The target is a bacterial VOC domain-containing protein.

Target sequence: MYTSVNHTSFTVSDVDRSVTFYTDALGMKLLNISERDSEFSEQVTGIPGAHLKIAYVEAANYRIELIQYLAPAAEKIDTRTCNVGSAHVAFNVDDLQGMYEEMSGKGVKFISEPCTIPAGPNKGGKVVYLEDPDSNTLEFIQPAPH

Starting binder: SLEEDLEFYKRAAKNNLEAAEEYLEEAKEAKEKGEDPEQYKIVAKYLLKRYKKFQEKIKELEKEIEKEQ

Modelled complex:
């Protein structure tokens, strides 16, 4: 039986750079940073020679795992949301316009200005996509006011 | 811009130092409760290393801004 979600993971090219982005630009909390030896990492991932550096960051009681493969050499893929296999994490936020303005001033790459959602379960709310330094996508949604 | 980068690193340096101090306080509290403080110390040490790197970056940016003035 499923009991809860533990985390979502993004593979990143430089975990220290990603920690800067997620904590210092996005305001998340650094929970942990560690390195995994290659025997355990290879067994779990199925990737020969896997050697991992891993950080956990948290916002709104949700954990994002940031994984850097120190080995093997990693290849950057096209993570745009139109590509099959891409994924992103969406957070509900209370002041999307304020966050957009503050984070844009910090150099965060937003795909657009906040947009009003025209239909569906989030109708009347606002939404924006943004990218981390490795072009992994995050989404912020401000739910419609009641 | 160089000024926007400087403000980012100043804020980042302050935030990393404050977070490190919070983790050191958590390590003290864990020790007082008879719990293992080590993971809190590891995170704090990492944040202090980042703080030092950001301080160096701030000095570099300040010199670059002076050159443009």
């Amino acid at each position: 039986m499923y009991t809860s979600v533990n985390h979502t993971s993004f593979t990143v090219s430089d975990v220290d750079r990603s920690v800067t982005f997620y904590t210092d630009a996005l305001g998340m909390k650094l929970l942990n940073i560690s390195e995994r030896d290659s025997e355990f990492s290879e067994q779990v991932t199925g990737i020969p020679g896997a050697h991992l550096k891993i950080a956990y960051v948290e916002a709104a009681n949700y954990r994002i795992e940031l994984i850097q493969y120190l080995a093997p050499a990693a290849e950057k893929i096209d993570t745009r949301t139109c590509n099959v296999g891409s994924a992103h994490v969406a957070f509900n936020v209370d002041d999307l316009q304020g966050m957009y303005e503050e984070m844009s001033g910090k150099g965060v790459k937003f795909i657009s200005e906040p947009c009003t959602i025209p239909a569906g379960p989030n109708k009347g709310g606002k939404v924006v996509y943004l990218e981390d330094p490795d072009s992994n996508t995050l989404e912020f949604i401000q739910p419609a006011p009641h | 811009s160089l000024e926007e980068d400087l403000e980012f690193y100043k804020r980042a340096a302050k935030n990393n130092l404050e977070a490190a101090e919070e983790y050191l306080e958590e390590a003290k509290e864990a020790k007082e409760k008879g719990e293992d403080p080590e993971q809190y110390k590891i995170v704090a040490k990492y944040l202090l290393k980042r703080y030092k790197k950001f301080q160096e970056k701030i000095k570099e940016l300040e010199k670059e801004i002076e050159k443009e003035q």

Every structure and outcome described here was computed, and none was measured in a binding experiment.

Round 1 introduced Glu4→Ser/Phe8→Gln and was predicted to diminish binding. In the starting design, the first template, Phe8 on helix 1 lay against the target's Asp24, Ala25 and Lys106, while Glu4 only grazed its Gly105. The variant could not be placed reliably on the target. Trading a broad ring for a polar amide was the likelier cause, although the substitutions were not separated.

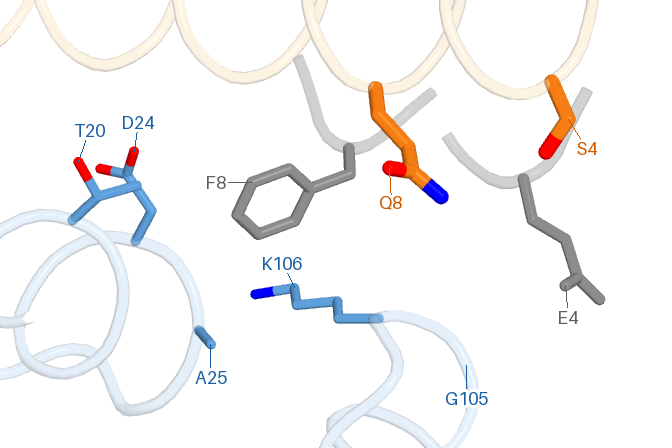
Phe8→Gln/Glu4→Ser near target Asp24, Ala25, Gly105 and Lys106, with old side chains in gray, new ones in orange and target residues in blue. Here and below, any dashes link polar atoms that lie close in one sampled model; the text follows the consensus of the predictions, so the two can differ.

In round 2, Tyr46→Asn/Arg50→Leu was predicted to destabilize the complex. On helix 2, Tyr46 had hydrogen-bonded to target Asp16 and rested against Leu30 and Ile33. Arg50 had hydrogen-bonded to the target's Thr20 and Asp16 backbone and formed a salt bridge with Asp24. No dependable binding mode emerged, plausibly because asparagine lacks tyrosine's reach and leucine has no polar side-chain groups.

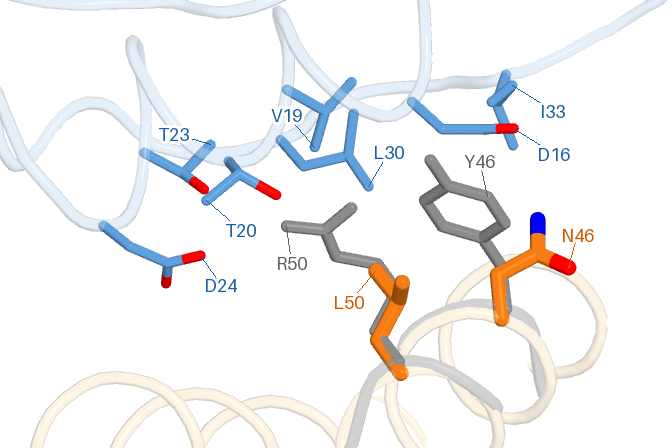
Arg50→Leu/Tyr46→Asn, laid onto the template's pose, near target Asp16, Thr20, Asp24, Leu30 and Ile33.

Round 3, Tyr23→Leu/Leu47→Tyr/Phe54→Met, was expected to hurt. Tyr23 on helix 1 had leaned on target Lys29 and hydrogen-bonded to the Leu30 backbone. From helix 2, Leu47 had met the target's Leu30, and Phe54 had brushed Thr20 and Asp24. The variant's position was uncertain, and no single substitution could be blamed.

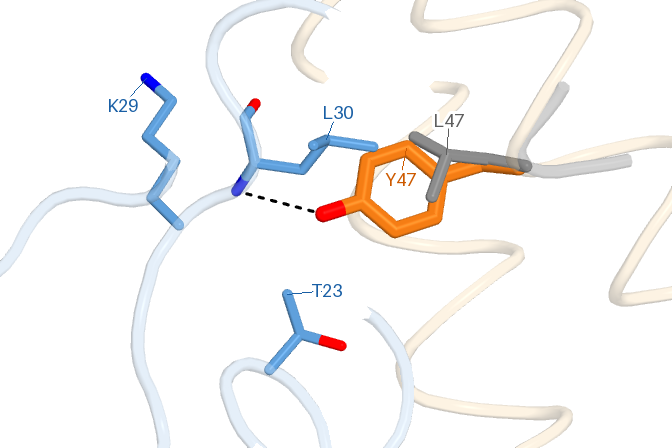
Leu47→Tyr near target Thr23, Lys29 and Leu30.

Glu4→Arg/Phe54→Leu gave a predicted loss in round 4. Both original residues had only skimmed the target, Glu4 at Gly105 and Phe54 at Thr20 and Asp24, yet the variant found no convincing placement. Those faint contacts offered little explanation.

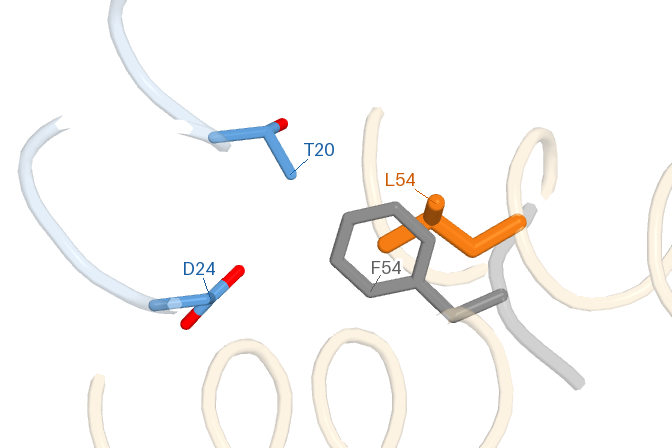
Phe54→Leu near target Thr20 and Asp24.

Round 5 tested Phe54→Leu alone, and it was predicted to diminish binding. The complex was again poorly defined, so this substitution could have accounted for the previous result. Since leucine is also hydrophobic, the ring's size or shape apparently mattered, perhaps by supporting nearby binder side chains.

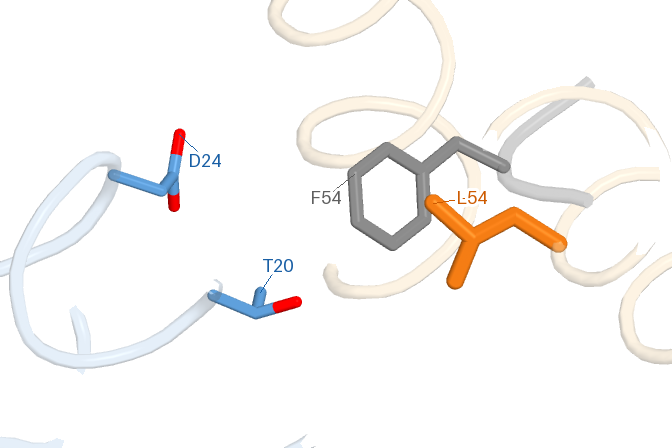
The single substitution Phe54→Leu beside target Thr20 and Asp24.

In round 6, Tyr23→Asn/Gln39→Glu/Glu62→Lys left predicted binding about the same, and the template was kept. Asn23 lost the tyrosine's hold on target Lys29 and Leu30, and binder Phe8 slipped off Asp24 and Lys106. Meanwhile, Glu39 on helix 2 turned a glancing contact into a hydrogen bond with target Asn32, and binder Glu26 gained a salt bridge to Lys29. Position 62 made no lasting contact either way. The gains may have offset the losses.

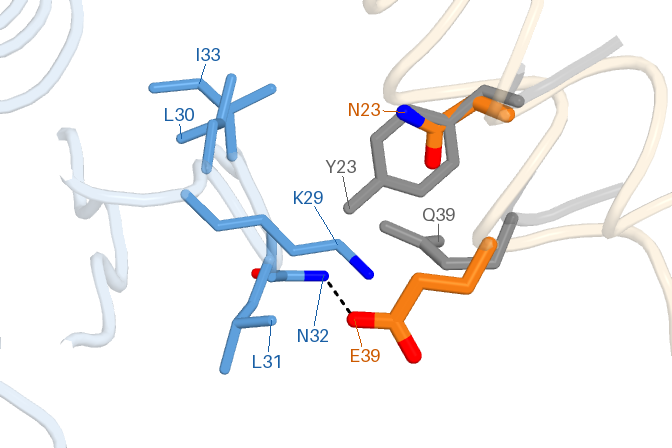
Gln39→Glu/Tyr23→Asn along the target strand from Lys29 to Ile33.

Arg50→Tyr/Phe54→Thr, in round 7, was predicted to destabilize the complex, and no trustworthy arrangement was found. Tyrosine could not reproduce arginine's salt bridge to target Asp24, and threonine removed the ring whose replacement had already been costly in round 5. Either could have been responsible.

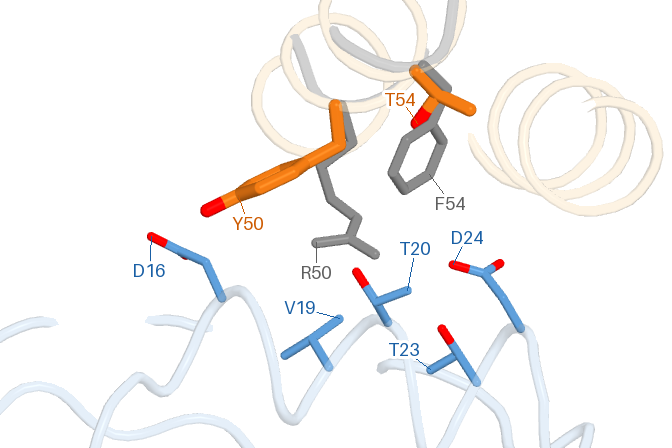
Arg50→Tyr/Phe54→Thr, laid onto the template's pose, near target Asp16, Val19, Thr20 and Asp24.

Round 8 tried Tyr23→Trp, which was expected to make little difference and was not retained. Tryptophan still covered target Lys29 and reached Leu31, but gave up the hydrogen bond to the Leu30 backbone. Together with round 6, this suggested that the bond was replaceable.

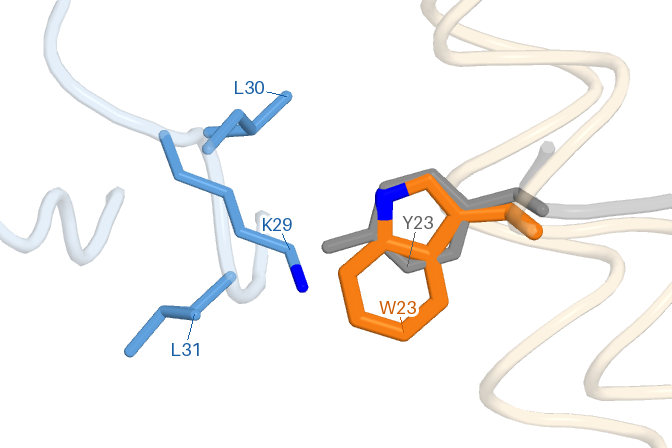
Tyr23→Trp beside target Lys29, Leu30 and Leu31.

In round 9, Arg11→Tyr/Ala12→Arg/Leu47→Ile produced a predicted loss. On helix 1, Arg11 had paired with target Glu102 while sitting near the like charge of Lys106, and Ala12 had fitted against Asp24. Leu47 had touched target Leu30. The variant did not settle into a clear position. Crowding from a long arginine in alanine's place was one possibility, but it was not tested alone.

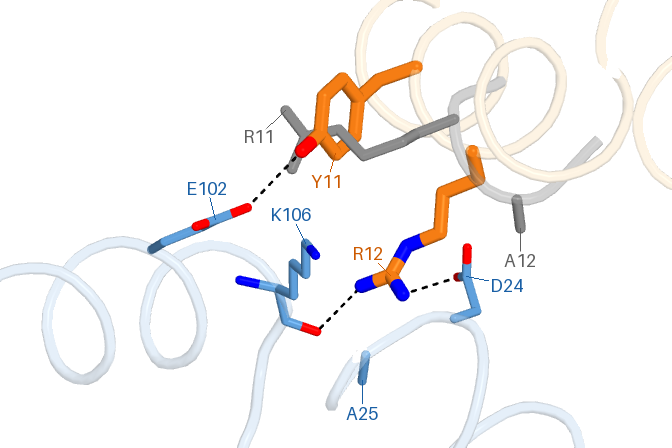
Ala12→Arg/Arg11→Tyr near target Asp24, Ala25, Glu102 and Lys106.

Round 10 made Ile42→Val/Lys49→Ser on helix 2 and was predicted to boost binding. Valine grazed target Ile33 just as isoleucine had, and neither residue at position 49 held steadily to the target, so the contacts did not explain the improvement. This variant became the template.

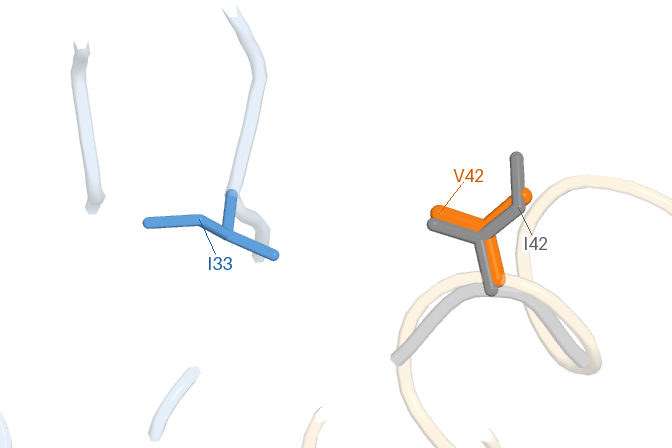
Ile42→Val beside target Ile33.

Lys63→Glu, in round 11, had essentially no predicted effect and was set aside. Neither side chain, far along helix 2, engaged the target, which probably explained why reversing the charge mattered so little.

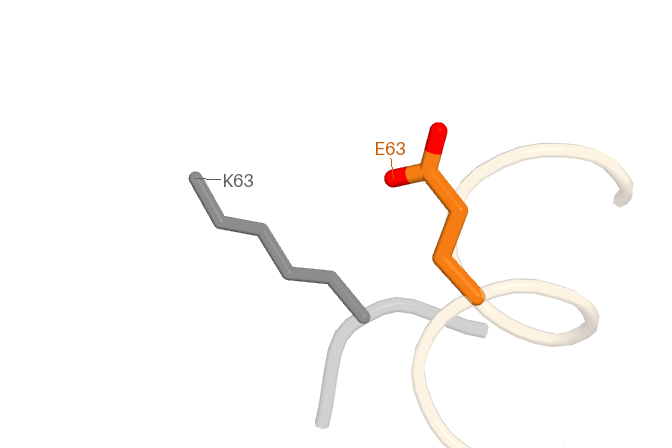
Lys63→Glu, with no target residue close enough to be drawn.

Round 12, Asn16→Phe/Tyr46→Phe, was expected to hurt badly. On helix 1, Asn16 had hydrogen-bonded to target Asp24, as Tyr46 had to target Asp16. Phenylalanine can make neither bond, and the variant could not be positioned with any certainty. Leaving carboxylates against nonpolar rings was a plausible cause, though each substitution's share was unknown.

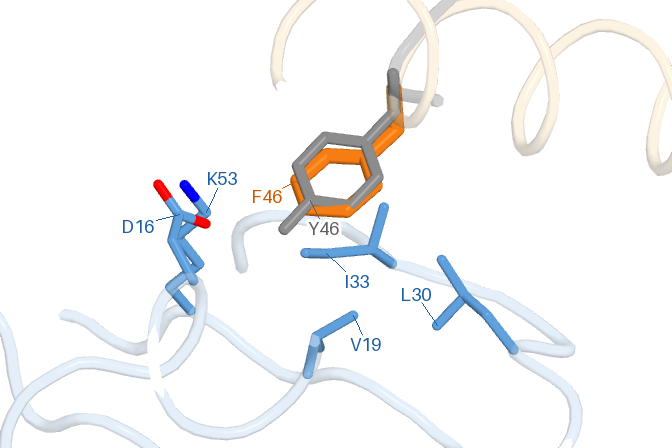
Tyr46→Phe near target Asp16, Val19, Leu30 and Ile33.

In round 13, Phe8→Ile was predicted to diminish binding sharply, leaving no reliable model of the complex. The template's ring had spread across target Thr20, Asp24, Ala25 and Lys106. Hydrophobicity alone was evidently insufficient, and the shorter, branched isoleucine probably could not cover the same surface.

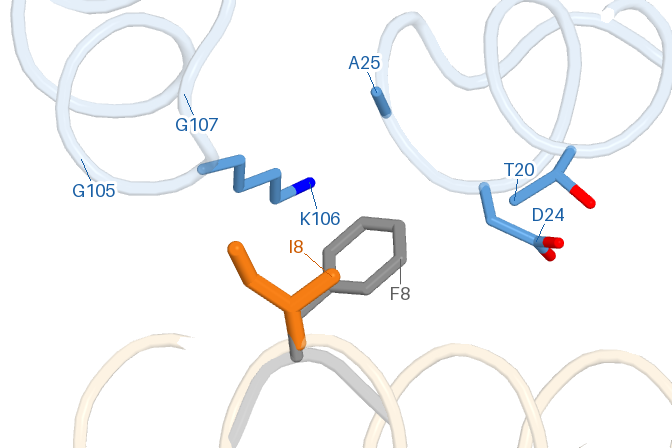
Phe8→Ile, laid onto the template's pose, near target Thr20, Asp24, Ala25 and Lys106.

Leu47→His was predicted to stabilize the complex in round 14 and was carried forward. Histidine sat against target Leu30 as leucine had, and the visible differences lay on helix 1. Binder Arg11 and Asn15 gained a salt bridge and a hydrogen bond, respectively, to target Asp24, and Glu26 paired with target Lys29. Phe8 drew away from the target's Asp24 and Lys106, and Ala12 from Asp24. The substitution may have shifted the binder slightly in favor of polar contacts.

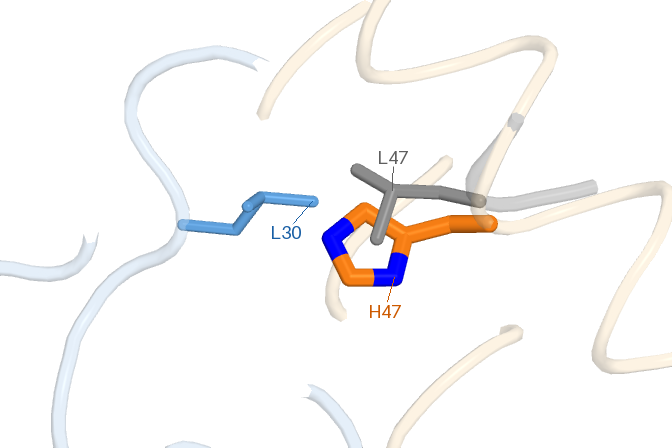
Leu47→His beside target Leu30.

Round 15 combined Glu4→Gln/Arg11→Phe/Lys57→Arg for a large predicted gain. Phe11 gave up arginine's salt bridge to target Asp24 but kept the contact with Lys106, and binder Phe8 settled back against Asp24, Ala25 and Lys106. Gln4 now brushed target Gly105, while position 57 on helix 2 remained out of contact. A neutral ring may have suited the lysine's hydrocarbon stem better than another positive charge did, but no variant isolated that effect. All three substitutions entered the template.

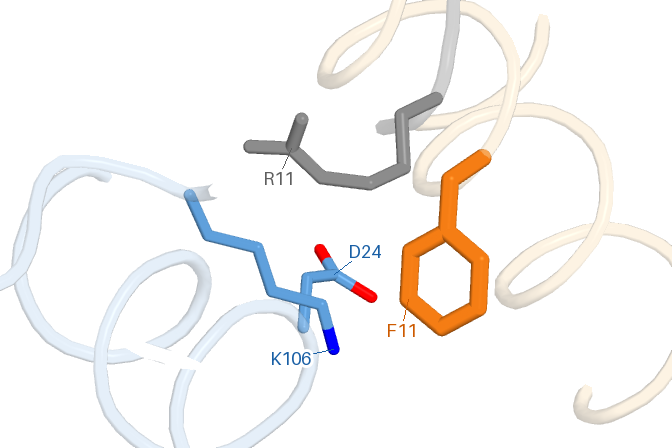
Arg11→Phe near target Asp24 and Lys106.

In round 16, Leu24→Thr was expected neither to help nor to hurt and was not adopted. This helix 1 position had no persistent contact with the target before or after.

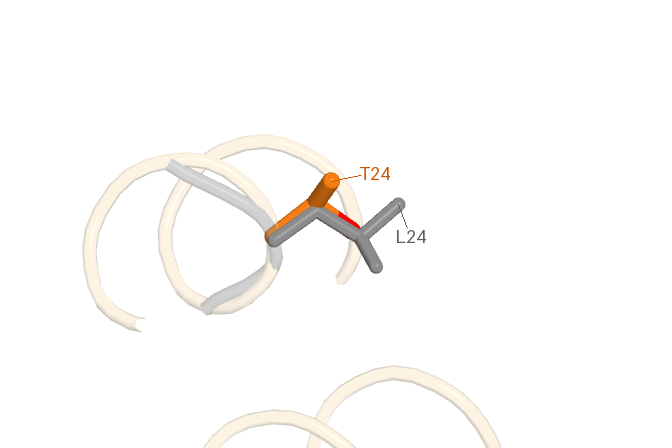
Leu24→Thr, with no target residue within drawing range.

Round 17, Gln4→Asn/Phe11→Asn/Asn16→Arg, was predicted to destabilize the complex severely. The short asparagines at positions 4 and 11 no longer reached target Gly105 and Lys106. Arg16 exchanged a hydrogen bond for a salt bridge with target Asp24, and binder Glu22 paired with Lys29. However, Tyr46 lost its contact with target Val19, and Arg50 its hydrogen bond to target Thr20. The new charge pairs apparently could not make up for a poorer fit along both helices.

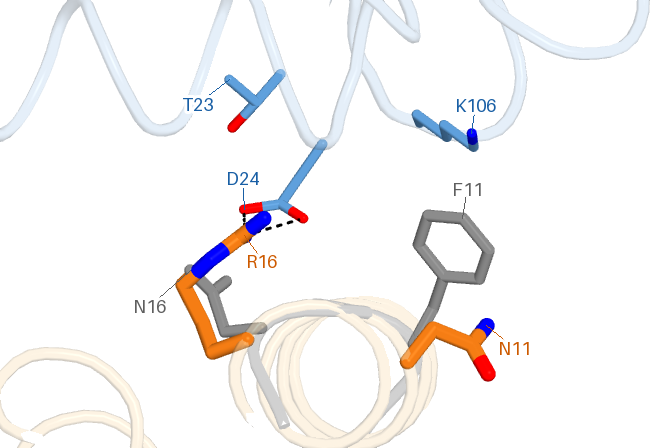
Asn16→Arg/Phe11→Asn near target Thr23, Asp24 and Lys106.

Gln4→Met/Phe8→Ile/Asn16→Gly brought a large predicted loss in round 18, with no credible docking arrangement. Gln4 had only grazed target Gly105, but Phe8→Ile had already been very costly by itself. Glycine also removed the side chain that bonded to target Asp24 and may have loosened helix 1.

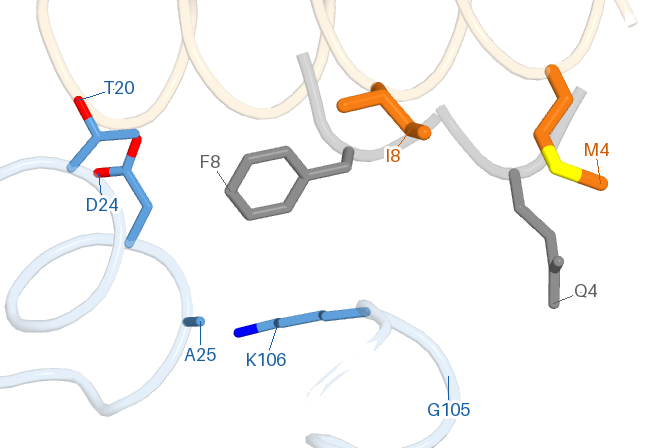
Phe8→Ile/Gln4→Met near target Thr20, Asp24, Ala25, Gly105 and Lys106.

The best design was the template from round 15, carrying Glu4→Gln/Arg11→Phe/Ile42→Val/Leu47→His/Lys49→Ser/Lys57→Arg. Its interface was modelled with confidence, and it was predicted to bind far better than the starting design.

Final binder: SLEQDLEFYKFAAKNNLEAAEEYLEEAKEAKEKGEDPEQYKVVAKYHLSRYKKFQERIKELEKEIEKEQ

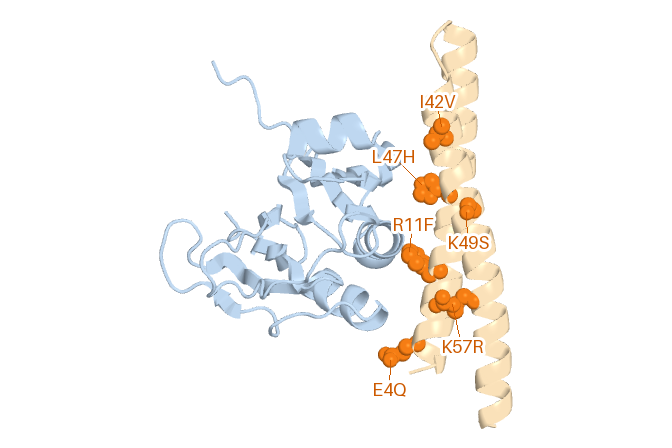
The final complex, with the target in pale blue, the binder in pale orange and the side chains that differ from the start as orange spheres.

For this target, the predictions favored aromatic rings beside hydrogen-bond donors. On binder helix 1, Phe8 covered target Thr20, Asp24, Ala25 and Lys106, and Phe11 also lay against Lys106. Small Ala12 fitted against target Asp24, while Asn15 and Asn16 hydrogen-bonded to it. On helix 2, Tyr46 combined a hydrogen bond to target Asp16 with nonpolar contact on Val19, Leu30 and Ile33, and Arg50 and Phe54 met target Thr20.

Along the target's strand, histidine was preferred to leucine at binder position 47, where it joined Val43 against Leu30. Binder Glu26 supplied a negative charge for target Lys29, and Gln39 a hydrogen bond to Asn32. Position 23 accepted tryptophan as well as tyrosine, and the noncontacting positions 24 and 63 tolerated the changes tried.

The predictions argued most directly against replacing Phe8 or Phe54 with smaller aliphatic residues. They also disfavored every variant that altered Ala12, Asn16, Tyr46 or Arg50, although those were changed only in combination. An extra salt bridge was not enough to favor a design when the surrounding fit deteriorated.